# Reading a Designed Interface: Minibinder Variants Against a Thermonuclease Family Protein

Target, a thermonuclease family protein from Labrys: MIKPVTILLLAATALVAPSWAKVRTMPPRTDVVEGFELRVIDGDTVALGDVRLRIENIDAPETGHASCWYEKQLGQASADILAEFLVGQRVTIRYIGRIDRYDRPLVRIANRVGDVGEQMVKARAALPWAYGAKAKAWRKAQWCGGK

Starting binder, a 69-residue minibinder: QLTEEEEQEEEFLRAQISFIKYLLKKAEKASESGDSSSFVGNLTPSEIEELKEMLERFEEELKELEKKQ

Structure prediction before any mutation:
């Protein structure tokens, strides 16, 4: 049984292809911007101009696509807390080199204190991403199925 | 002992409980200072009560998981 221990770039090599499918990529880079240049979409997504950036180390409740009142409140509160971590300062955006299936570059964002994703988890405004896509449907059922 | 899935549920419940308590605390502070510039400062008494109901539910669910330990 072959375990995926290497993330393959789309450069189609003789290397073992992981079972978690093809990964879209971009060159890693780092930008420094003023916090006001980022528009908060929800607690794990910001926009820089027309490009949506996904904060890769966290998962936050949705806002515009919330399935119920409670999820919407969580999502709006999470977005507000993210905005608080960005306002009034310069932030560093590190593009890690991957693009998700929704065409969002994956990023880490840092403010004067440090990694914003970690600060969001510490503030309980987001969950660590390790609880990922499989748990998302379950979380929505917990937020919305019991009212 | 908890299964791996139940451990993930426990972590989720603890995070939700902490987050709701944090929101309720921020809403209380915003009300005391008259700050309506934030989302939490504009929560109505009915919306606050709904958050408290969700908190009670998650606390009950966590209790059930804790009984398995």

The target site is mostly helical. One stretch offers W69, Y70, Q73, L74, A77, D80, I81 and E84; another offers W138, R139, Q142 and W143. Loop residues such as P61, R124, L127, P128 and K147 lie around them. The site therefore mixes broad aromatic rings, greasy patches and charges of both signs.

Every structure, contact and ranking here is computed by a structural model; these effects are plausible but have not been tested in the laboratory. Each variant is made from the running best, the best design so far. Try to guess each outcome from the mutation before reading on.

## Trial 1: E11->G

Binder residue E11 lies in helix 1. The starting design has no confidently modelled placement on the target, so no contact can be assigned to it. The mutation removes a charged side chain entirely.

The variant ranks lower, and the starting design stays the running best. G11 has no reliable placement either, so contacts cannot explain the result. Glycine tends to loosen helices, which may contribute.

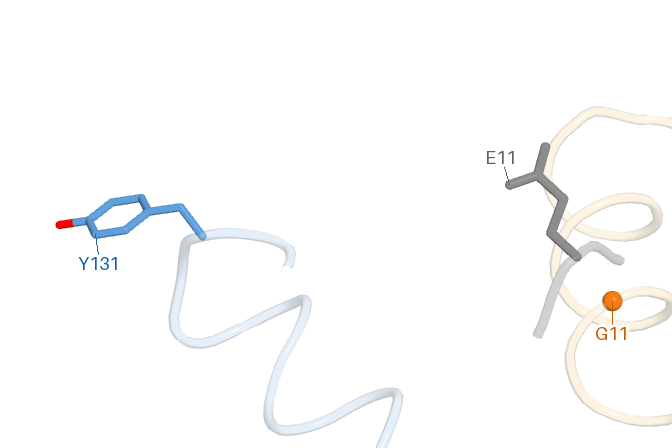
Close-up of E11->G near target residue Y131, with the old side chain gray, the new one orange and the target blue. These views use one predicted model apiece and draw its polar contacts as dashes; a bond that most other predictions lack is treated as absent in the text.

## Trial 2: I20->Y

I20 is also in helix 1, again with no assignable contact. Tyrosine swaps a compact greasy side chain for a larger aromatic one with a hydroxyl.

This is a poorer predicted binder, and I20 is kept. The model still finds no dependable placement, so the cause stays open.

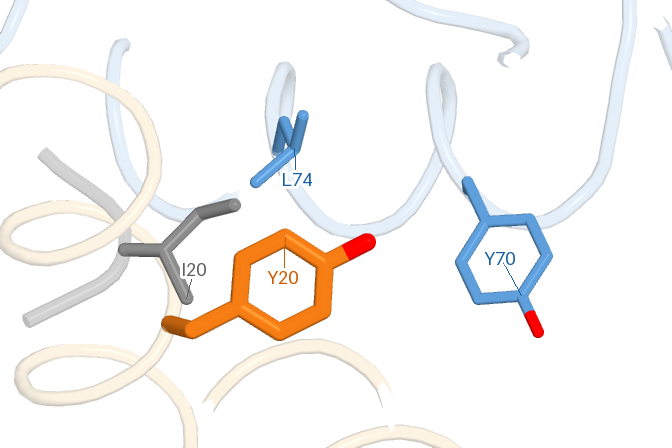
Close-up of I20->Y with target residues Y70 and L74.

## Trial 3: Y22->F + E47->D + L51->K

Three mutations arrive together. In helix 1, Y22 loses its hydroxyl; in helix 2, E47 becomes the shorter D and greasy L51 becomes a charged lysine. None of the old residues has a trustworthy contact.

The variant ranks lower and is set aside. With no confident placement before or after, neither the contacts nor the grouping shows which mutation matters.

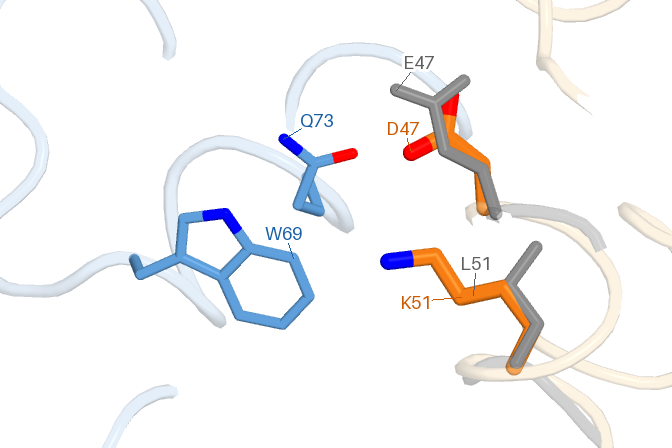
Close-up of L51->K and E47->D with target residues W69 and Q73, the old binder laid onto the new pose.

## Trial 4: L51->W

Position 51 in helix 2 is tried again, alone. Leucine, with no assignable contact, gives way to the largest aromatic side chain.

The variant ranks far higher and becomes the running best. The model now places the binder confidently: W51 lies against the target's Y70, Q73 and L74 and hydrogen-bonds to Q73. A broad aromatic surface probably suits this partly greasy, partly polar patch.

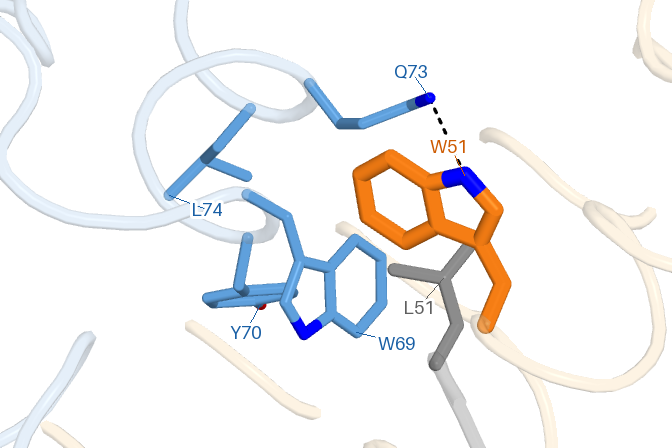
Close-up of L51->W with target residues W69, Y70, Q73 and L74.

## Trial 5: A15->V

A15, in helix 1, only grazes the target's R124. Valine adds a little greasy bulk.

Despite that, the variant ranks lower, and A15 stays. V15 touches more of the target, reaching both R124 and L127, so the contact list does not explain the drop. Perhaps the added bulk is simply hard to accommodate.

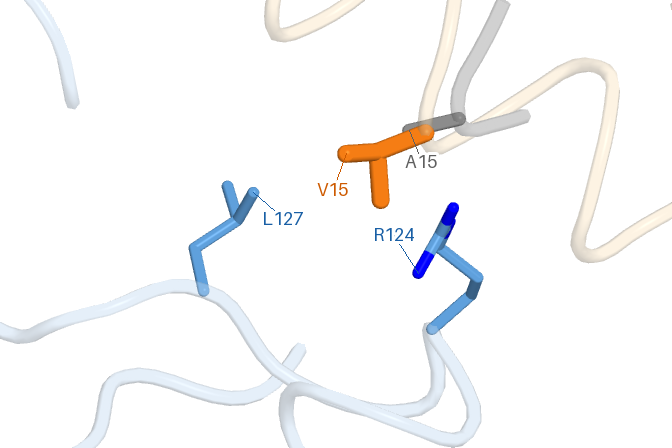
Close-up of A15->V with target residues R124 and L127.

## Trial 6: R57->N

R57, in helix 2, lightly touches the target's G146 and K147. Asparagine is shorter and uncharged.

The result is a poorer predicted binder, so R57 remains. N57 has no lasting target contact, and F19 of the binder also loses its packing against A77. The shorter side chain probably cannot reach, though the lost touch was slight.

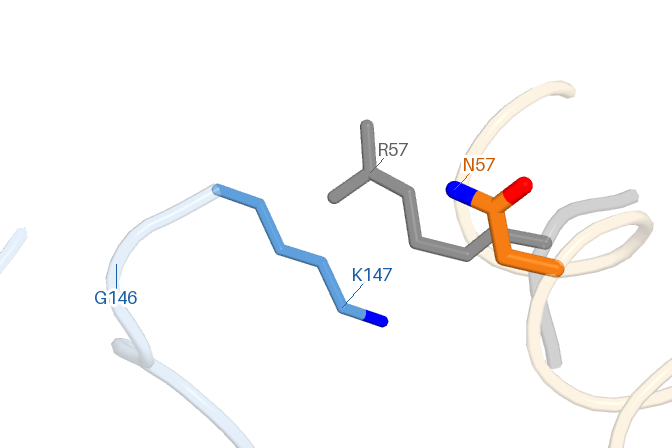
Close-up of R57->N with target residues G146 and K147.

## Trial 7: K26->Q

K26, in helix 1, rests against the target's I81 and forms a salt bridge with E84. Glutamine keeps some length but gives up the charge.

The variant ranks lower; K26 is retained. Q26 holds no steady contact, and binder L23 lets go of A77, while binder E50 gains a hydrogen bond to W69. Losing a positive charge beside an acidic residue is a likely cost.

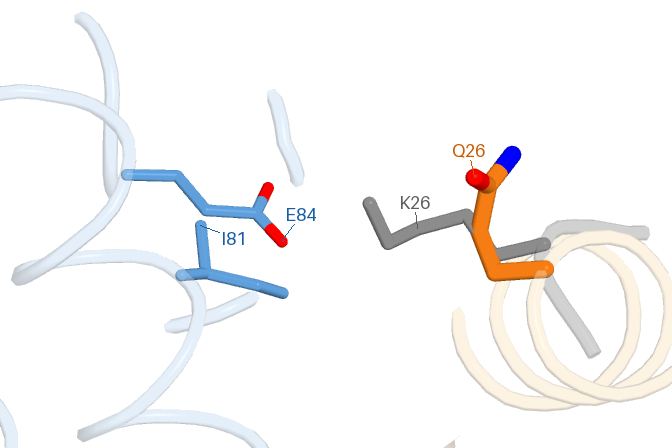
Close-up of K26->Q with target residues I81 and E84.

## Trial 8: E11->Q + F19->L + E47->Q

Two mutations in helix 1 and one in helix 2 come together. E11 has no steady contact; F19 packs against the target's L74, A77, I81, R124 and A125; E47 brushes Q73. Two charges are neutralized and an aromatic ring becomes a smaller greasy chain.

The variant ranks higher, and all three mutations are carried forward. L19 now sits against P61, L74, A77, S78 and A125, Q47 against W69, and Q11 just meets L127 and P128. There are losses too, including the K26–E84 salt bridge. Less negative charge and a slimmer residue 19 may both help, but the trial cannot divide the credit.

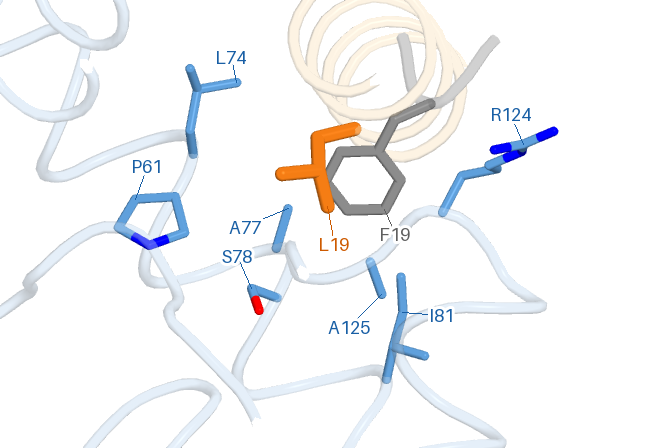
Close-up of F19->L with target residues P61, L74, A77, S78, I81, R124 and A125.

## Trial 9: L23->Q

L23, in helix 1, packs against the target's Q73. Glutamine is of similar size but polar.

This variant ranks far lower, and L23 stays. Q23 actually gains hydrogen bonds to both the side chain and the backbone of Q73, and touches A77. Elsewhere, binder F39 loses Q76. The new bonds may not repay the cost of placing a polar group in a largely greasy setting.

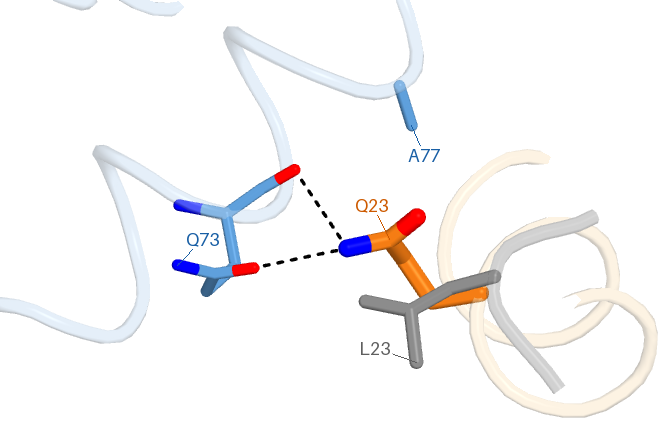
Close-up of L23->Q with target residues Q73 and A77.

## Trial 10: F12->N

F12, in helix 1, lies against the target's W138, Q142 and W143. Asparagine removes the ring and most of the reach.

The ranking hardly moves, and the running best keeps F12. N12 touches only Q142, and binder L43 loses W69, but Q11 gains packing on L127 and Q16 on L74. These gains may offset the lost aromatic contact.

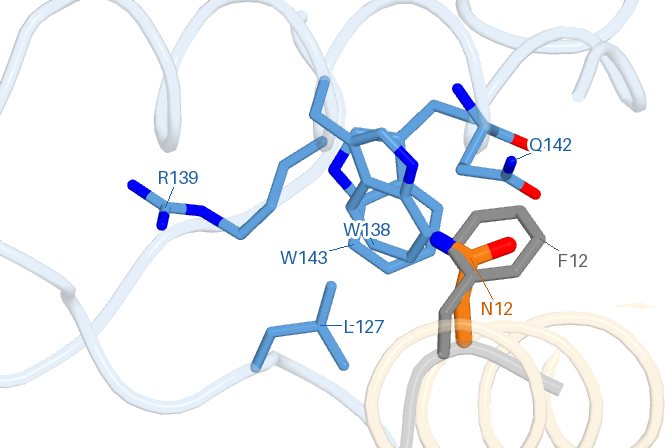
Close-up of F12->N with target residues L127, W138, R139, Q142 and W143.

## Trial 11: L43->P

L43 belongs to the loop between the helices and rests against the target's W69. Proline is also nonpolar, but its ring restricts the backbone.

The variant is a far poorer predicted binder, and L43 is kept. P43 has no lasting contact; binder F39 loses Q76 and W51 loses L74. Proline's rigidity may disturb the loop as well as remove leucine's reach.

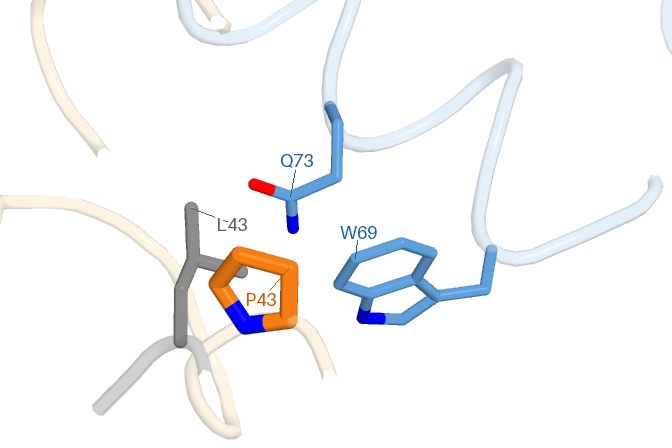
Close-up of L43->P with target residues W69 and Q73.

## Trial 12: W51->L

Position 51 returns to its original leucine, now with Q11, L19 and Q47 in place. W51 packs against the target's W69, Y70, Q73 and L74.

The variant ranks higher and becomes the running best. L51 keeps only W69 and Y70, but binder Q16 gains packing and a hydrogen bond at Y70, and I20 also meets that ring. The smaller side chain may leave room for these neighbors.

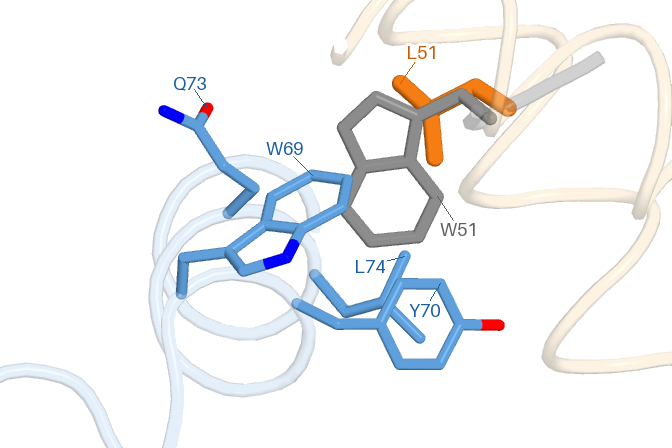
Close-up of W51->L with target residues W69, Y70, Q73 and L74.

## Trial 13: A15->N + S18->D + Q47->N

A15 grazes the target's R124 and L127. S18, also in helix 1, packs on R124 and hydrogen-bonds to the backbone of A123. Q47, in helix 2, lies against W69.

Together the mutations rank lower, and none is kept. Yet N15 bonds to the backbone of R124 and A126, D18 forms a salt bridge with R124, and N47 still meets W69. Among the losses are D18's bond to A123 and Q16's packing on Y70. The contacts give no clear culprit.

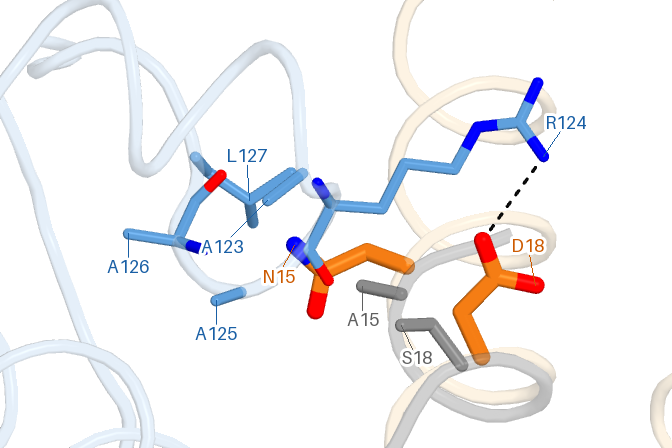
Close-up of A15->N and S18->D with target residues A123, R124, A125, A126 and L127.

## Trial 14: R14->Q

R14, in helix 1, packs against the target's R124, placing two positive charges close together. Glutamine removes one of them.

The variant ranks about level, so R14 stays. Q14 still packs on R124 and now hydrogen-bonds to it, while binder Q8 loses W138. Relief from like charges may be balanced by that loss.

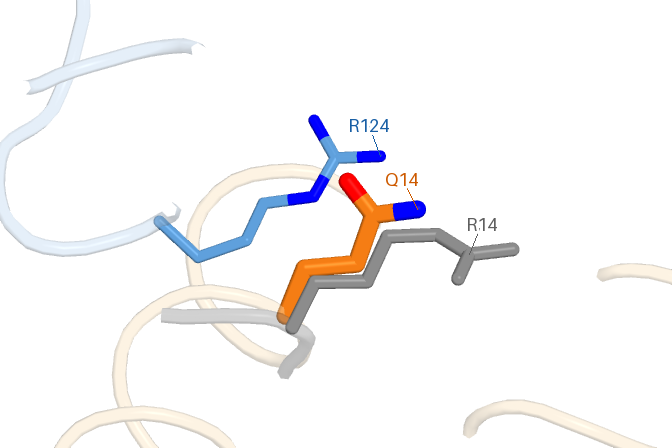
Close-up of R14->Q with target residue R124.

## Trial 15: Q16->M

Q16, in helix 1, packs on the target's Y70 and W143 and hydrogen-bonds to Y70. Methionine has similar length but cannot make that bond through its side chain in the same way.

The variant ranks far lower, and Q16 remains. M16 packs on L74 and W143 but leaves Y70, as does I20; binder E50 now bonds to Y70 instead. Losing a polar partner for Y70 is a likely part of the cost.

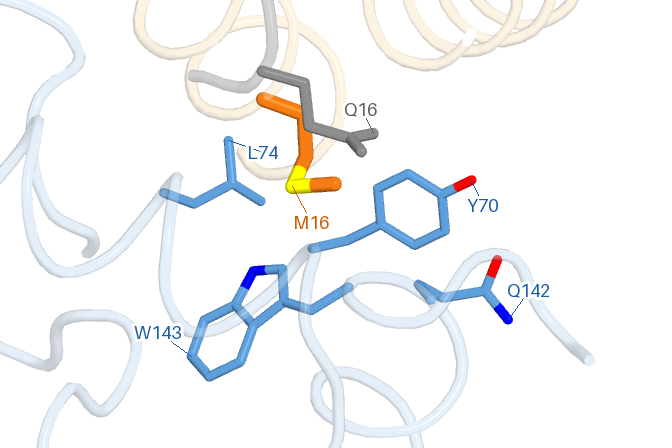
Close-up of Q16->M with target residues Y70, L74, Q142 and W143.

## Trial 16: A15->E + L51->S + R57->K

A15 grazes the target's R124 and L127, L51 packs on W69 and Y70, and R57 brushes K147. The mutations add an acid, shrink a greasy residue and exchange one positive side chain for another.

The combination is a poorer predicted binder, and all three are dropped. E15 gains a salt bridge with R139, but S51 scarcely meets the two aromatics, K57 only grazes Q142, and Q16 loses Y70. Weaker greasy contact at 51 is a plausible cost, though the trial does not isolate it.

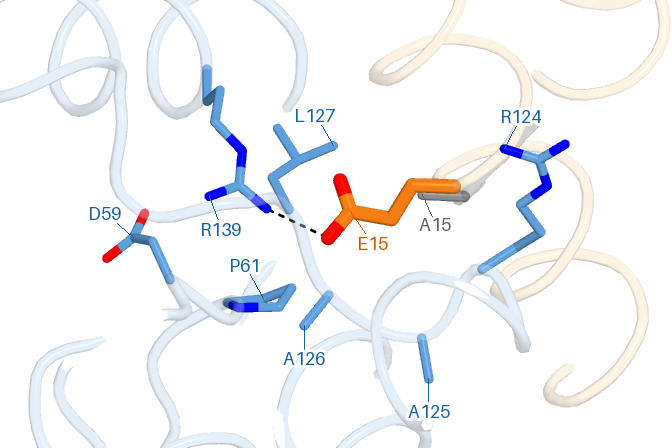
Close-up of A15->E with target residues D59, P61, R124, A125, A126, L127 and R139.

## Trial 17: S18->N

S18 packs on the target's R124 and hydrogen-bonds to the backbone of A123. Asparagine is a slightly larger polar residue.

The ranking is essentially unchanged, and S18 stays. N18 keeps both interactions and adds a bond to the backbone of R124; binder M54 also gains K147. Preserving the polar role probably explains the tolerance.

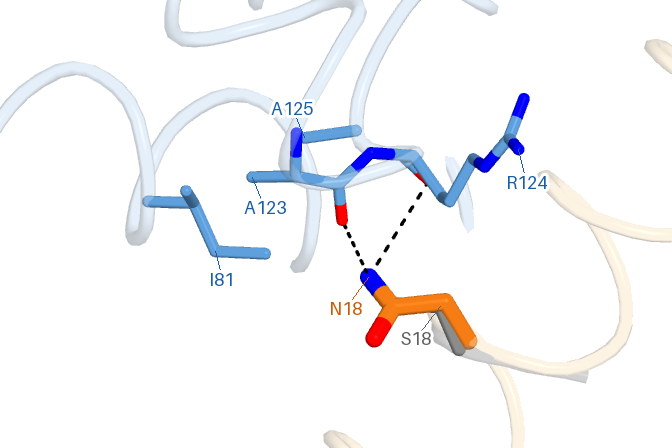
Close-up of S18->N with target residues I81, A123, R124 and A125.

## Trial 18: Y22->H

Y22, in helix 1, packs on the target's A77, D80 and I81 and hydrogen-bonds to E84. Histidine is a smaller, polar aromatic.

The two designs rank nearly equal, and Y22 is kept. H22 still packs on A77 and I81 but bonds to D80 instead of E84, while K26 forms a salt bridge with D80. One acidic partner seems to substitute for another.

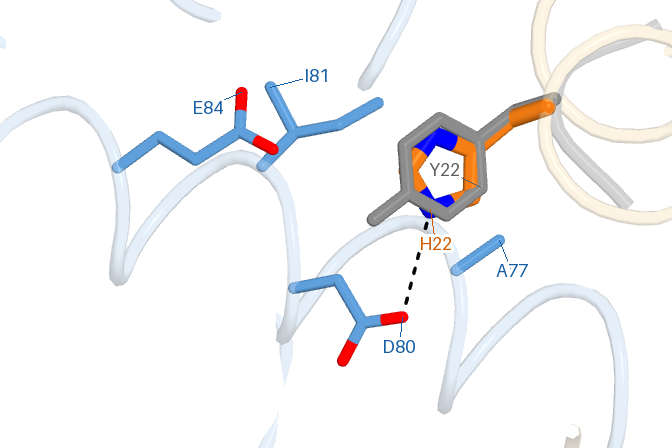
Close-up of Y22->H with target residues A77, D80, I81 and E84.

## The overall best

The best design is the variant from trial 12. It differs from the start by E11->Q, F19->L and E47->Q, with leucine at position 51. It ranks far higher than the start, and its predicted interface is confident.

Final binder: QLTEEEEQEEQFLRAQISLIKYLLKKAEKASESGDSSSFVGNLTPSQIEELKEMLERFEEELKELEKKQ

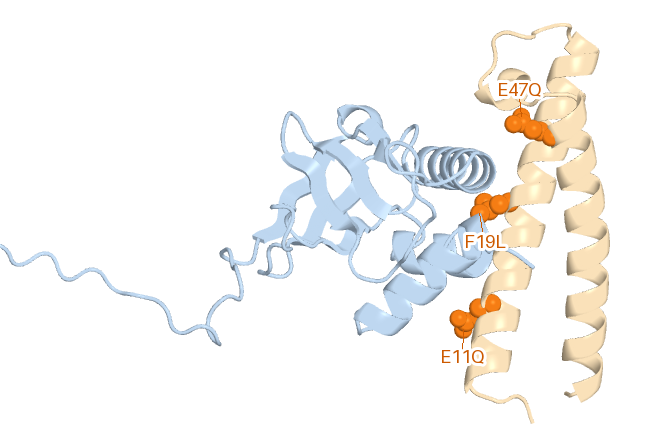
The whole final complex, with the target pale blue, the binder pale orange and the side chains that differ from the start as orange spheres.

## What this target wants from a binder

The predictions favor a greasy core with selected polar contacts. Binder L23 and L43 should stay leucine: glutamine at 23 and proline at 43 each rank far lower. Position 51 wants a greasy side chain against the target's W69 and Y70. Tryptophan helps in the starting background, leucine in the later one; lysine and serine appear only in losing groups, so their own effects are uncertain.

Q16 should keep its polar link to Y70, since methionine ranks far lower. Near the acidic D80 and E84, K26 is favored over glutamine, while position 22 accepts tyrosine or histidine. Leucine at 19 and glutamine at 11 and 47 belong to a successful group, but their separate contributions are unknown.

Position 15 favors small alanine: valine alone ranks lower, as do groups containing asparagine or glutamate. R57 is also best left alone, for reasons the contacts only partly show. Positions 12, 14 and 18 tolerate the single changes to asparagine, glutamine and asparagine, respectively.

Above all, avoid counting new contacts as automatic gains. Several variants add hydrogen bonds or salt bridges and still rank lower, so a new bond must be weighed against the packing around it.